# A minibinder against bacterial thiosulfate dehydrogenase

The starting design is a 69-residue, three-helix minibinder that sits on a bacterial thiosulfate dehydrogenase mainly through helix 3 and its C-terminal tail. The structures and effects described here are model-based predictions, and none has been tested in an experiment.

Target sequence: MKPGIWLLLAGLAATPAYSDEFTEEDLKRWQAEYMKVMQKGEKLFHSTLGTNQVSCDQCHPNGANTHPETYPKFQKQLGKVATLREMINWCLQNPLEGKPLPLDSDEMIALEAYIVWERRGVPLAPGKH

Starting binder: SAEEEFQEEIDEFEDLVYEYRDENGADELTDEQVEELLEEFKEIAAESPDPKSPAFVRAAFLVLVNDDF

Predicted starting complex, target first:
Amino acid sequence: MKPGIWLLLAGLAATPAYSDEFTEEDLKRWQAEYMKVMQKGEKLFHSTLGTNQVSCDQCHPNGANTHPETYPKFQKQLGKVATLREMINWCLQNPLEGKPLPLDSDEMIALEAYIVWERRGVPLAPGKH
Amino acid sequence: SAEEEFQEEIDEFEDLVYEYRDENGADELTDEQVEELLEEFKEIAAESPDPKSPAFVRAAFLVLVNDDF
């Protein structure tokens, strides 16, 4: 077979990599929307959200030791199997001496987006301690 | 260096926390142990080469002893 035919066949075979029915344009728009929310979360993570002039990043530089990949898991602080968002509220209330956020608020979603972003690529390990 | 010595004290503090939790079973600290650990942590933080506010020290303590974040 001629070498040029090989290259054409290889080129055609490469296109199905995103055959999950989403266009490249949609994926770029959706990623841009995610990044806006993540950047808001980063700002909140570096803000003094409670009453004591402490921010999340002072204890969790670059999201360290947050382990979003392990949720949901049993959390002694809450006495139950808890989501990451519920544990974010524990940290807002206890280390930061602030008030909890509504679990479906834009601020909570932003904080979650940032924390997960910093641990992107880490395999899920739900329930792990 | 002062930073290395400080990190070694933090590492030793973390080991003590784990030892207490292991002794108690169920991975828990007693109220007396929490009070003891807080006072030890304040002493370690006072030796930090980088000044720490009392509010930060308390916040960091709560995060560290609740290591299941």
């Amino acid at each position: 077979m001629k070498p040029g035919i090989w290259l054409l066949l290889a080129g055609l075979a490469a296109t199905p990599a995103y055959s999950d029915e989403f266009t490249e344009e949609d994926l770029k728009r959706w990623q841009a929307e995610y990044m806006k929310v993540m950047q808001k979360g980063e700002k909140l993570f570096h803000s003094t959200l409670g009453t004591n002039q402490v921010s999340c990043d002072q204890c969790h530089p670059n999201g360290a030791n947050t382990h979003p990949e392990t949720y949901p898991k049993f959390q002694k602080q809450l006495g139950k199997v808890a989501t990451l968002r519920e544990m974010i509220n524990w940290c807002l209330q206890n280390p930061l001496e602030g008030k909890p956020l509504p679990l479906d608020s834009d601020e909570m979603i932003a904080l979650e987006a940032y924390i997960v972003w910093e641990r992107r690529g880490v395999p899920l390990a739900p329930g792990k301690h | 260096s002062a930073e290395e010595e400080f990190q070694e004290e933090i590492d030793e503090f973390e080991d003590l926390v784990y030892e207490y939790r292991d002794e108690n079973g169920a991975d828990e600290l007693t109220d007396e142990q929490v009070e003891e650990l807080l006072e030890e942590f304040k002493e370690i933080a006072a030796e930090s080469p980088d000044p720490k506010s009392p509010a930060f020290v308390r916040a960091a303590f709560l995060v560290l002893v609740n290591d299941d974040f």

Along helix 3, binder Phe56 rests on target Gln58, while binder Ala59, Leu62 and Val63 cover a patch formed by target Val54, Cys59, Asn94 and Pro95. In the tail, binder Phe69 lies against target His60, Thr66, Met87 and Cys91. Every mutation is in the binder, and each variant is built on and compared with the incumbent, the best design up to that point.

## Helix 3 and its flanking loops

With p.Ser48Ala, p.Lys52Tyr and p.Phe56Tyr, the binder may well bind the target more avidly. Binder Phe56 only leans on target Gln58, whereas Tyr56 also hydrogen bonds to that residue's backbone and reaches target Val54 and Cys59. In the preceding loop, Ala48 gains contact with target Gln58, though Tyr52 finds no lasting partner. The mutations cannot be credited separately, and all three enter the incumbent.

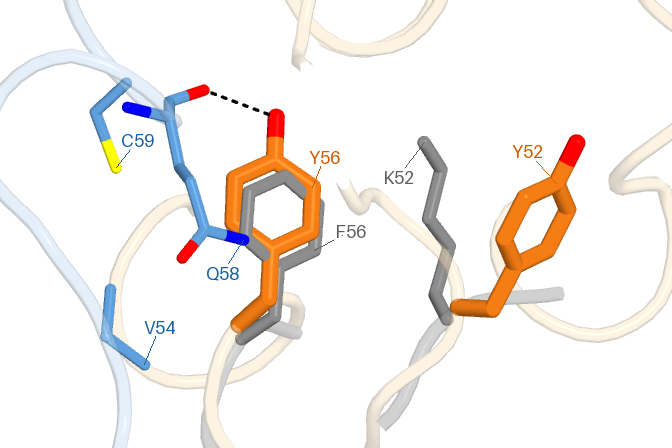
Binder p.Phe56Tyr and p.Lys52Tyr are shown with target Val54, Gln58 and Cys59, with old side chains gray, new ones orange and target residues blue. In every panel, a dashed line is a polar contact in that particular model; some don't hold up in repeat predictions, and the text doesn't count them.

It seems from the model that p.Glu47Gln, p.Ala55Ser and p.Asp68Thr, placed together in the incumbent, are of little consequence for binding. Binder Gln47 in helix 2 still meets target Pro61, and Ser55 in helix 3 still meets target Asn52. Thr68 gives up only the glancing contacts of Asp68. The incumbent stands.

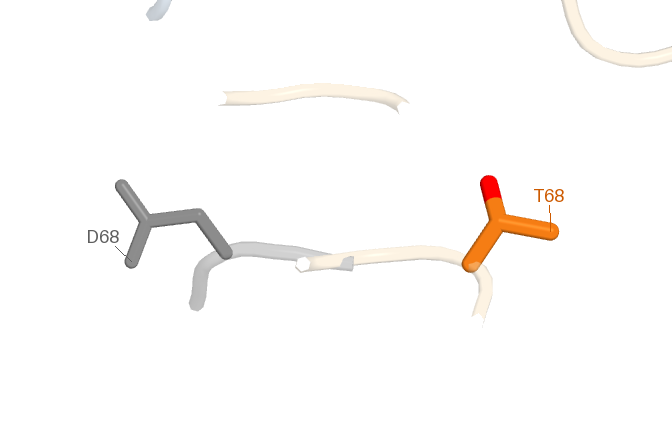
Binder p.Asp68Thr is shown with the old binder laid onto the new pose and no target residue near enough to draw.

Within the binder, the combination of p.Ala60His, p.Leu62Lys and p.Asp68Glu decreases predicted affinity. Binder His60 reaches target Cys59, and Lys62 keeps the contact with target Pro95 while hydrogen bonding to the backbone of target Asn94. However, Glu68 engages nothing, binder Ala48 leaves target Gln58, and binder Tyr56 leaves target Val54. A charge on this largely nonpolar patch may cost more than its hydrogen bond repays. The variant is dropped.

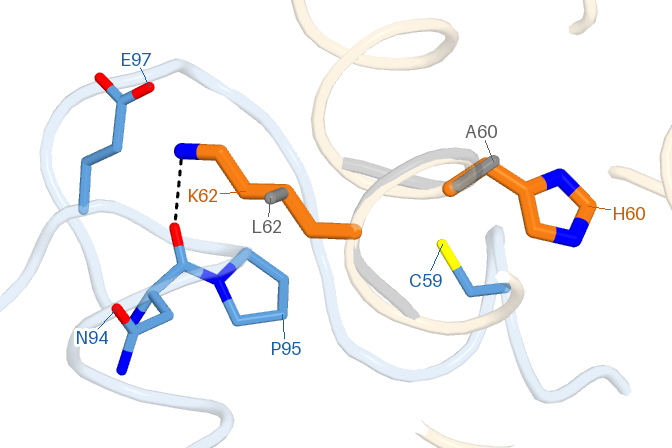
Binder p.Leu62Lys and p.Ala60His are shown with target Cys59, Asn94, Pro95 and Glu97.

For the p.Glu47Val, p.Tyr56Asn and p.Ala59Gln variant, the computed grip on the target is looser than before. Binder Val47 keeps target Pro61, and Gln59 touches target Val54 and Pro95. Asn56 merely grazes target Val54 and Gln58, without the tyrosine's hydrogen bond, although binder Tyr52 now makes one to Gln58. Losing the ring at 56 is a plausible cause, and the incumbent is kept.

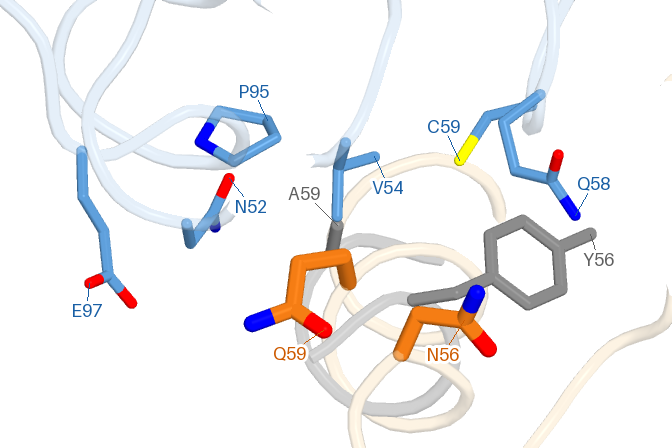
Binder p.Ala59Gln and p.Tyr56Asn are shown with target Val54, Gln58, Cys59 and Pro95.

## From the loop after helix 2 to the tail

As far as predicted binding goes, p.Asp50Ala is beneficial. The backbone of binder Asp50 hydrogen bonds to target Gln58. Ala50 hardly meets that residue, but the backbones of the flanking binder Pro49 and Pro51 both take up hydrogen bonds to it. Removing the carboxylate perhaps lets the loop settle better beside Gln58 and the acidic target Asp57. This variant becomes the incumbent.

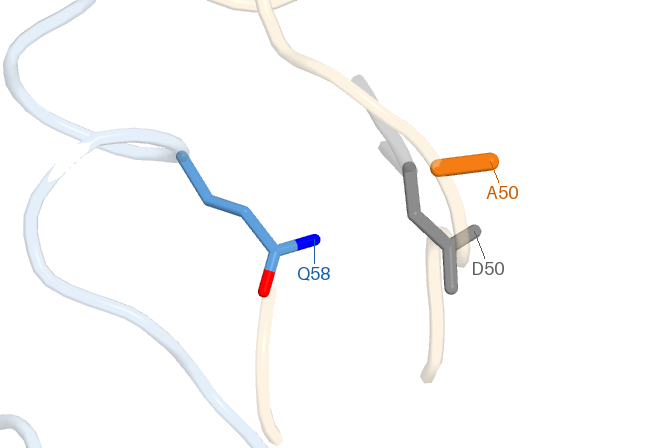
Binder p.Asp50Ala is shown with target Gln58.

With p.Ala50Lys, p.Val57Ala and p.Leu62Met, the binder may well bind more avidly, according to the model. Binder Leu62 touches target Pro95, and the longer, flexible Met62 covers target Asn94 too, without adding a charge. Lys50 and Ala57 have no persistent contacts. Elsewhere, binder Ser53 engages target Asn52 and Gln53, and binder Glu40 hydrogen bonds to target Asn65. Methionine's reach may contribute, and the whole set is carried forward.

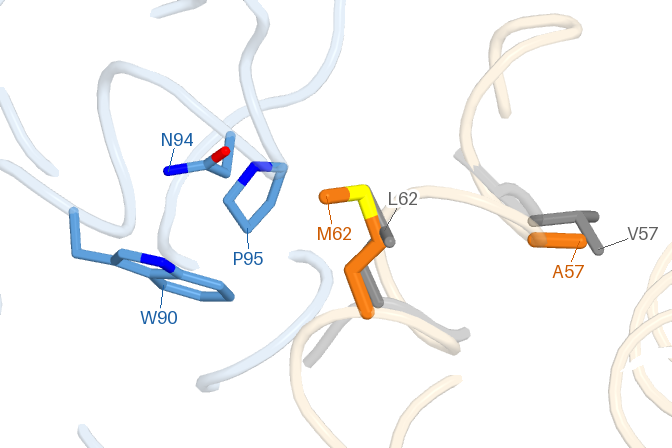
Binder p.Leu62Met and p.Val57Ala are shown with target Trp90, Asn94 and Pro95.

It seems that p.Ala48Gly, p.Ala59Val and p.Asp68Phe are together inconsequential for modelled binding. Binder Gly48 only brushes target Gln58, on which the alanine rests, and Val59 meets the same target Val54 and Pro95 as Ala59. Phe68 loses the contact with target His129, while binder Arg58 gains a salt bridge to target Glu97. Gains and losses may cancel, and the incumbent is unchanged.

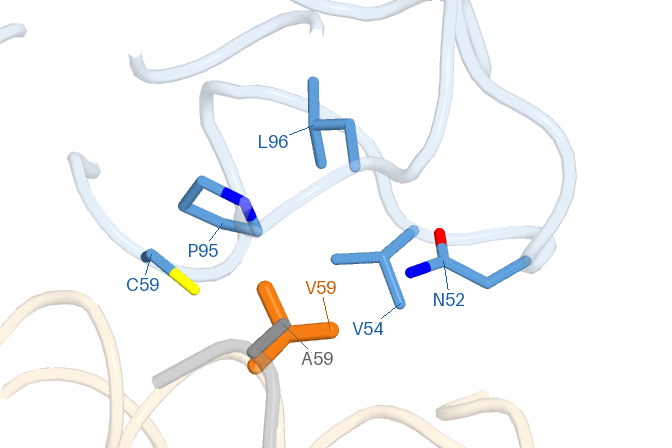
Binder p.Ala59Val is shown with target Asn52, Val54, Cys59 and Pro95.

Within the binder, p.Glu8Arg, p.Phe61Leu and p.Phe69Met jointly increase the expected affinity. Positions 8 and 61 stay clear of the target before and after. Binder Phe69 has by now no stable contact, whereas Met69 nestles against target His60, Thr66 and Ile88. Anchoring the tail is a possible explanation, though the other two mutations could act indirectly. All three join the incumbent.

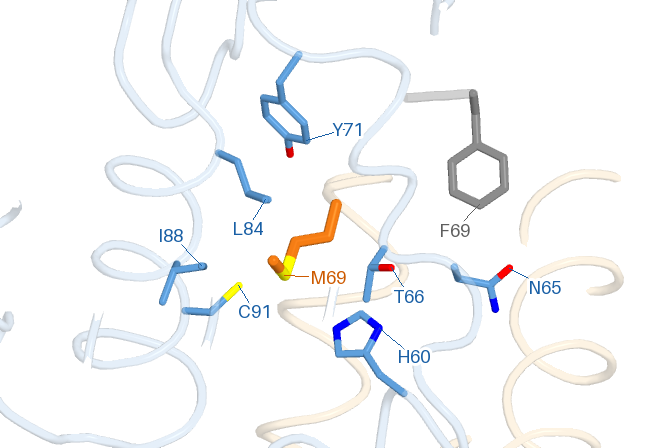
Binder p.Phe69Met is shown with target His60, Thr66 and Ile88, the old binder laid onto the new pose.

## Helix 2 facing target Cys59 and Pro61

The p.Ile44Ser variant's predicted grip is much looser than before. Binder Ile44 fits against target Cys59 and Pro61, which the small, polar serine scarcely reaches. The neighboring loop suffers too: binder Pro49 leaves target His46, and both Pro49 and Pro51 lose their hydrogen bonds to target Gln58. The isoleucine appears to brace the loop as well as cover a nonpolar spot, and it stays.

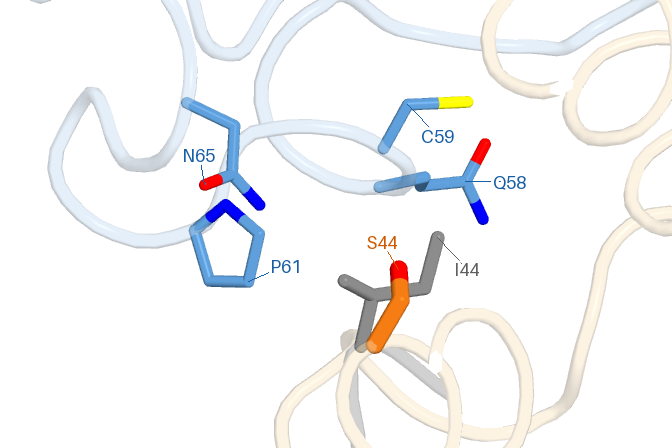
Binder p.Ile44Ser is shown with target Gln58, Cys59, Pro61 and Asn65.

As far as computed binding goes, p.Ile44Met with p.Glu47Arg and p.Tyr56Trp is strongly detrimental. Binder Met44 keeps target Cys59 but loses Pro61. Arg47 still lies on target Pro61, and Trp56 preserves the hydrogen bond to target Gln58, yet both of the binder's proline backbone bonds disappear again. Nonpolar character at 44 may not suffice without the right shape, although the other mutations could share the blame. The variant is discarded.

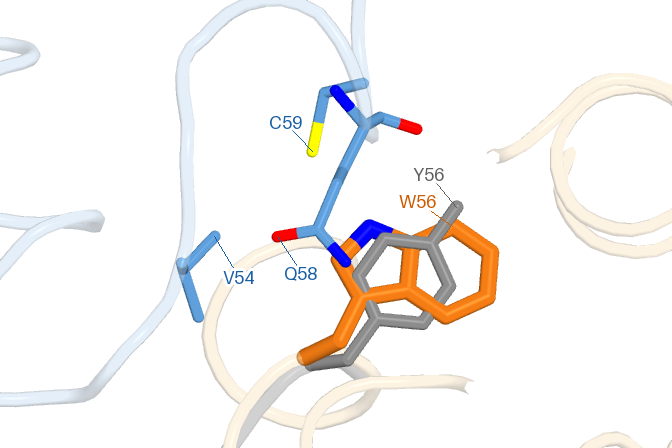
Binder p.Tyr56Trp is shown with target Val54, Gln58 and Cys59.

With p.Ile44Asn, p.Ser53Lys and p.Ala59Leu, the binder is expected to bind far less avidly. Binder Asn44 keeps target Pro61 and hydrogen bonds to target Asn65, but abandons Cys59. Lys53 spreads over target Gln53, Val54 and Gln58, and Leu59 keeps the alanine's partners. The new contacts apparently cannot offset the loss, once more, of the bonds from binder Pro49 and Pro51 to target Gln58. The incumbent holds.

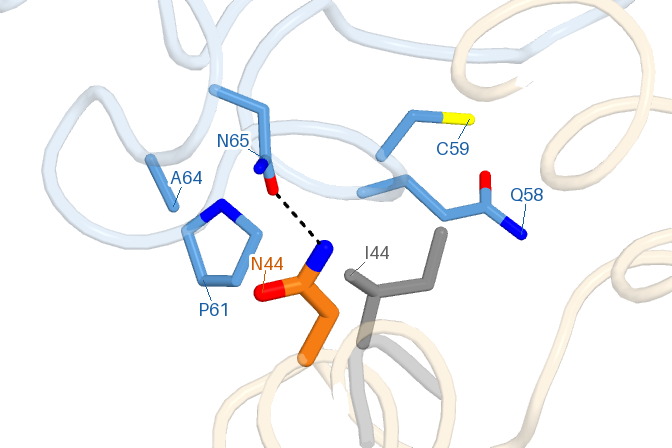
Binder p.Ile44Asn is shown with target Gln58, Cys59, Pro61 and Asn65.

It seems that p.Ile44Val, p.Glu47Asp and p.Pro49Ile, placed in the incumbent, are highly unfavorable to predicted binding. Binder Val44 and Asp47 retain their predecessors' contacts. Ile49, however, loses the proline's hold on target His46, Asp57 and Gln58, and binder Ala48 and Pro51 also release Gln58. Binder Lys50 gains a salt bridge to target Asp57, which suggests a rearranged loop. These mutations are left behind.

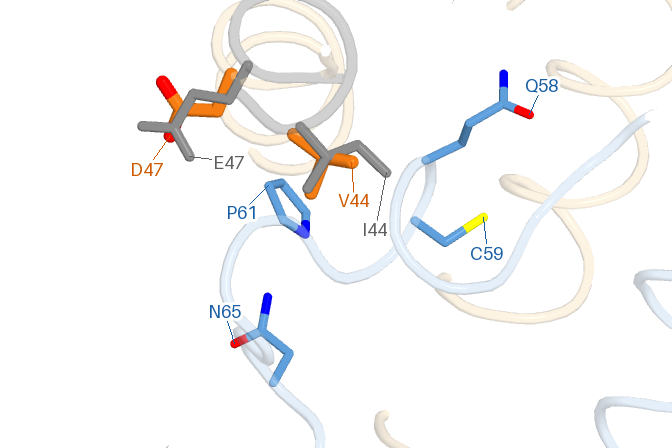
Binder p.Ile44Val and p.Glu47Asp are shown with target Gln58, Cys59, Pro61 and Asn65.

Within the binder, the p.Glu40Asp change does not appreciably alter modelled affinity. Neither acid holds a steady contact with the target here, so the shorter side chain presumably has little to lose. Glu40 is retained.

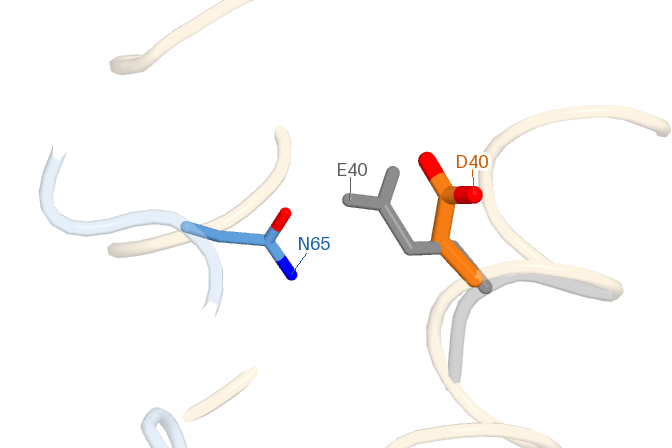
Binder p.Glu40Asp is shown with target Asn65.

## The tail end of the interface and the region around target Gln58

For the p.Tyr56Ala, p.Asn66Asp and p.Met69Phe variant, the predicted grip is looser than before. Binder Ala56 touches target Val54 but gives up the contact and hydrogen bond with Gln58, and Asp66 only skims target Gln77, on which Asn66 rests. Phe69 trades the methionine's site for target Met87, Trp90 and Cys91, with a backbone hydrogen bond to target Lys73. As with Asn56, the missing ring is a suspect. The variant is set aside.

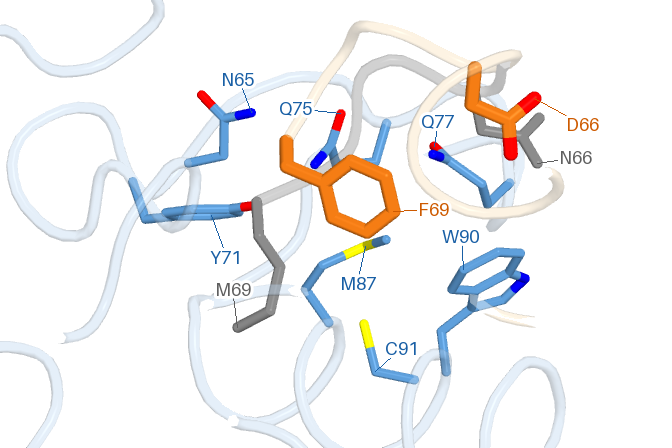
Binder p.Met69Phe and p.Asn66Asp are shown with target Gln77, Met87, Trp90 and Cys91.

As far as expected binding goes, p.Ile44Val alone is neutral. Binder Val44 keeps target Cys59 and slips off Pro61, but the loop's hydrogen bonds survive. A nonpolar, beta-branched side chain thus seems sufficient, which points to Ile49 or Asp47 in the earlier valine variant's decline. The incumbent keeps Ile44.

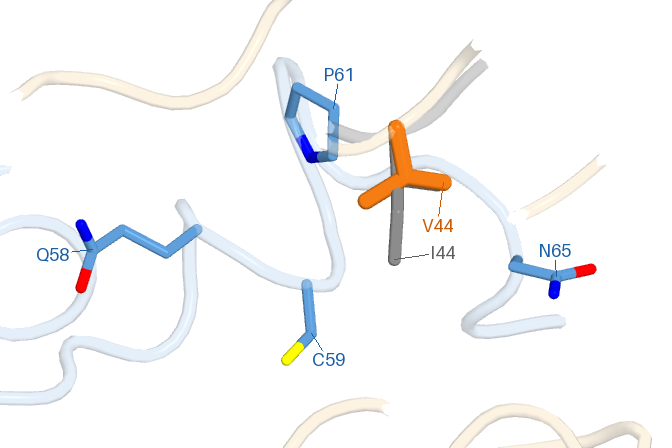
Binder p.Ile44Val is shown with target Gln58, Cys59, Pro61 and Asn65.

With p.Glu43Arg, p.Ala60Met and p.Met69Phe, the binder may well bind just as before in the model. Position 43 remains out of contact, and binder Met60 reaches target Cys59, which alanine hardly does. Phe69 again takes the site by target Met87, Trp90 and Cys91. Either nonpolar residue appears workable at 69, which cautions against crediting methionine alone for the earlier gain. Nothing is carried forward.

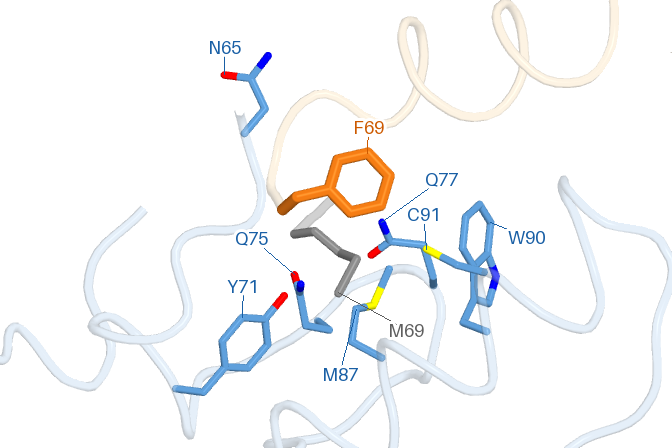
Binder p.Met69Phe is shown with target Met87, Trp90 and Cys91.

It seems that p.Pro49Tyr, placed in the incumbent, is unfavorable to computed binding. Binder Pro49 lies against target His46, Asp57 and Gln58, whereas tyrosine only brushes Asp57. As with Ile49, both proline backbone bonds to Gln58 vanish, and binder Lys50 pairs with target Asp57. Proline's rigid ring probably holds the loop in a shape that fits, and it stays.

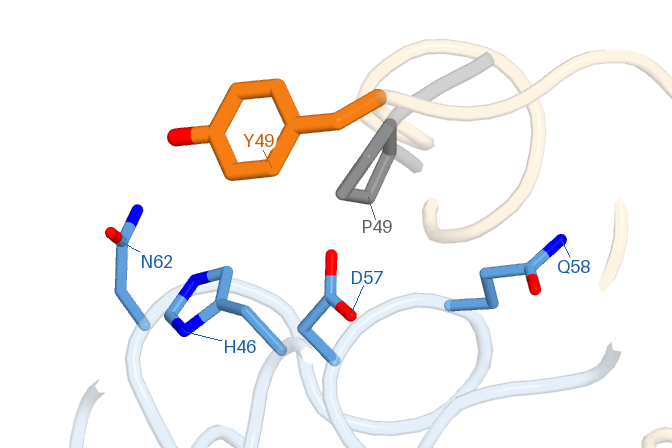
Binder p.Pro49Tyr is shown with target His46, Asp57, Gln58 and Asn62.

Within the binder, the p.Asn66Ser change leaves predicted affinity about the same. At the end of helix 3, serine rests on target Gln77 just as asparagine does, so either small polar residue appears adequate. The incumbent remains.

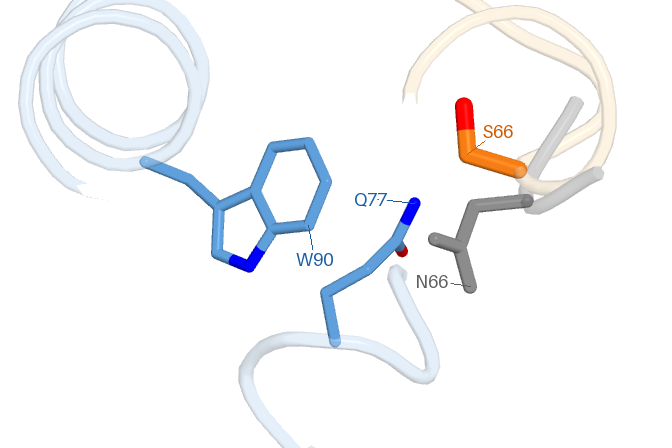
Binder p.Asn66Ser is shown with target Gln77 and Trp90.

## What the target wants from a binder

The best design is the incumbent established by p.Glu8Arg, p.Phe61Leu and p.Phe69Met. It also carries p.Ser48Ala, p.Asp50Lys, p.Lys52Tyr, p.Phe56Tyr, p.Val57Ala and p.Leu62Met. It is predicted to bind far better than the starting design, with a confidently modelled interface.

Best binder: SAEEEFQREIDEFEDLVYEYRDENGADELTDEQVEELLEEFKEIAAEAPKPYSPAYARAALMVLVNDDM

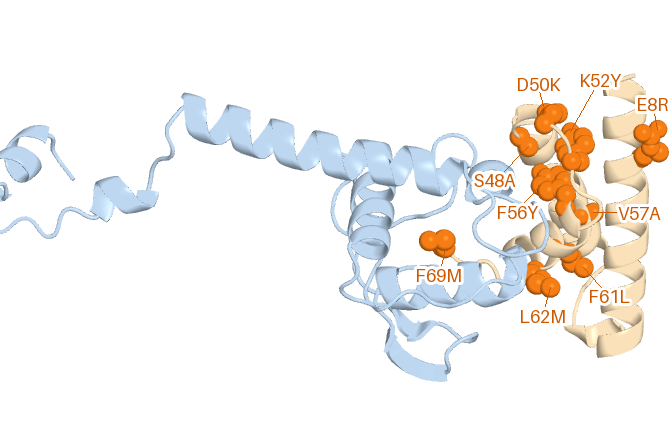
The whole final complex is shown with the target pale blue, the binder pale orange and side chains that differ from the start as orange spheres.

The predictions favor a binder that surrounds target Gln58, Cys59 and Pro61. The clearest preferences are isoleucine or valine at binder position 44, proline at 49, and a loop whose backbone hydrogen bonds to target Gln58, with alanine or lysine at 50 in place of aspartate.

With less certainty, since these mutations come in groups, they favor tyrosine at binder position 56, methionine at 62 over target Asn94 and Pro95, and methionine or phenylalanine at 69. Binder Ala59 and Val63 complete the nonpolar cover of target Pro95. Positions 40, 66 and 68 appear more forgiving.

The models argue against a polar residue at binder position 44 and against replacing Pro49, and more tentatively against methionine at 44, a small residue at 56 or lysine at 62. New hydrogen bonds or salt bridges elsewhere are not predicted to make up for pulling the loop away from target Gln58.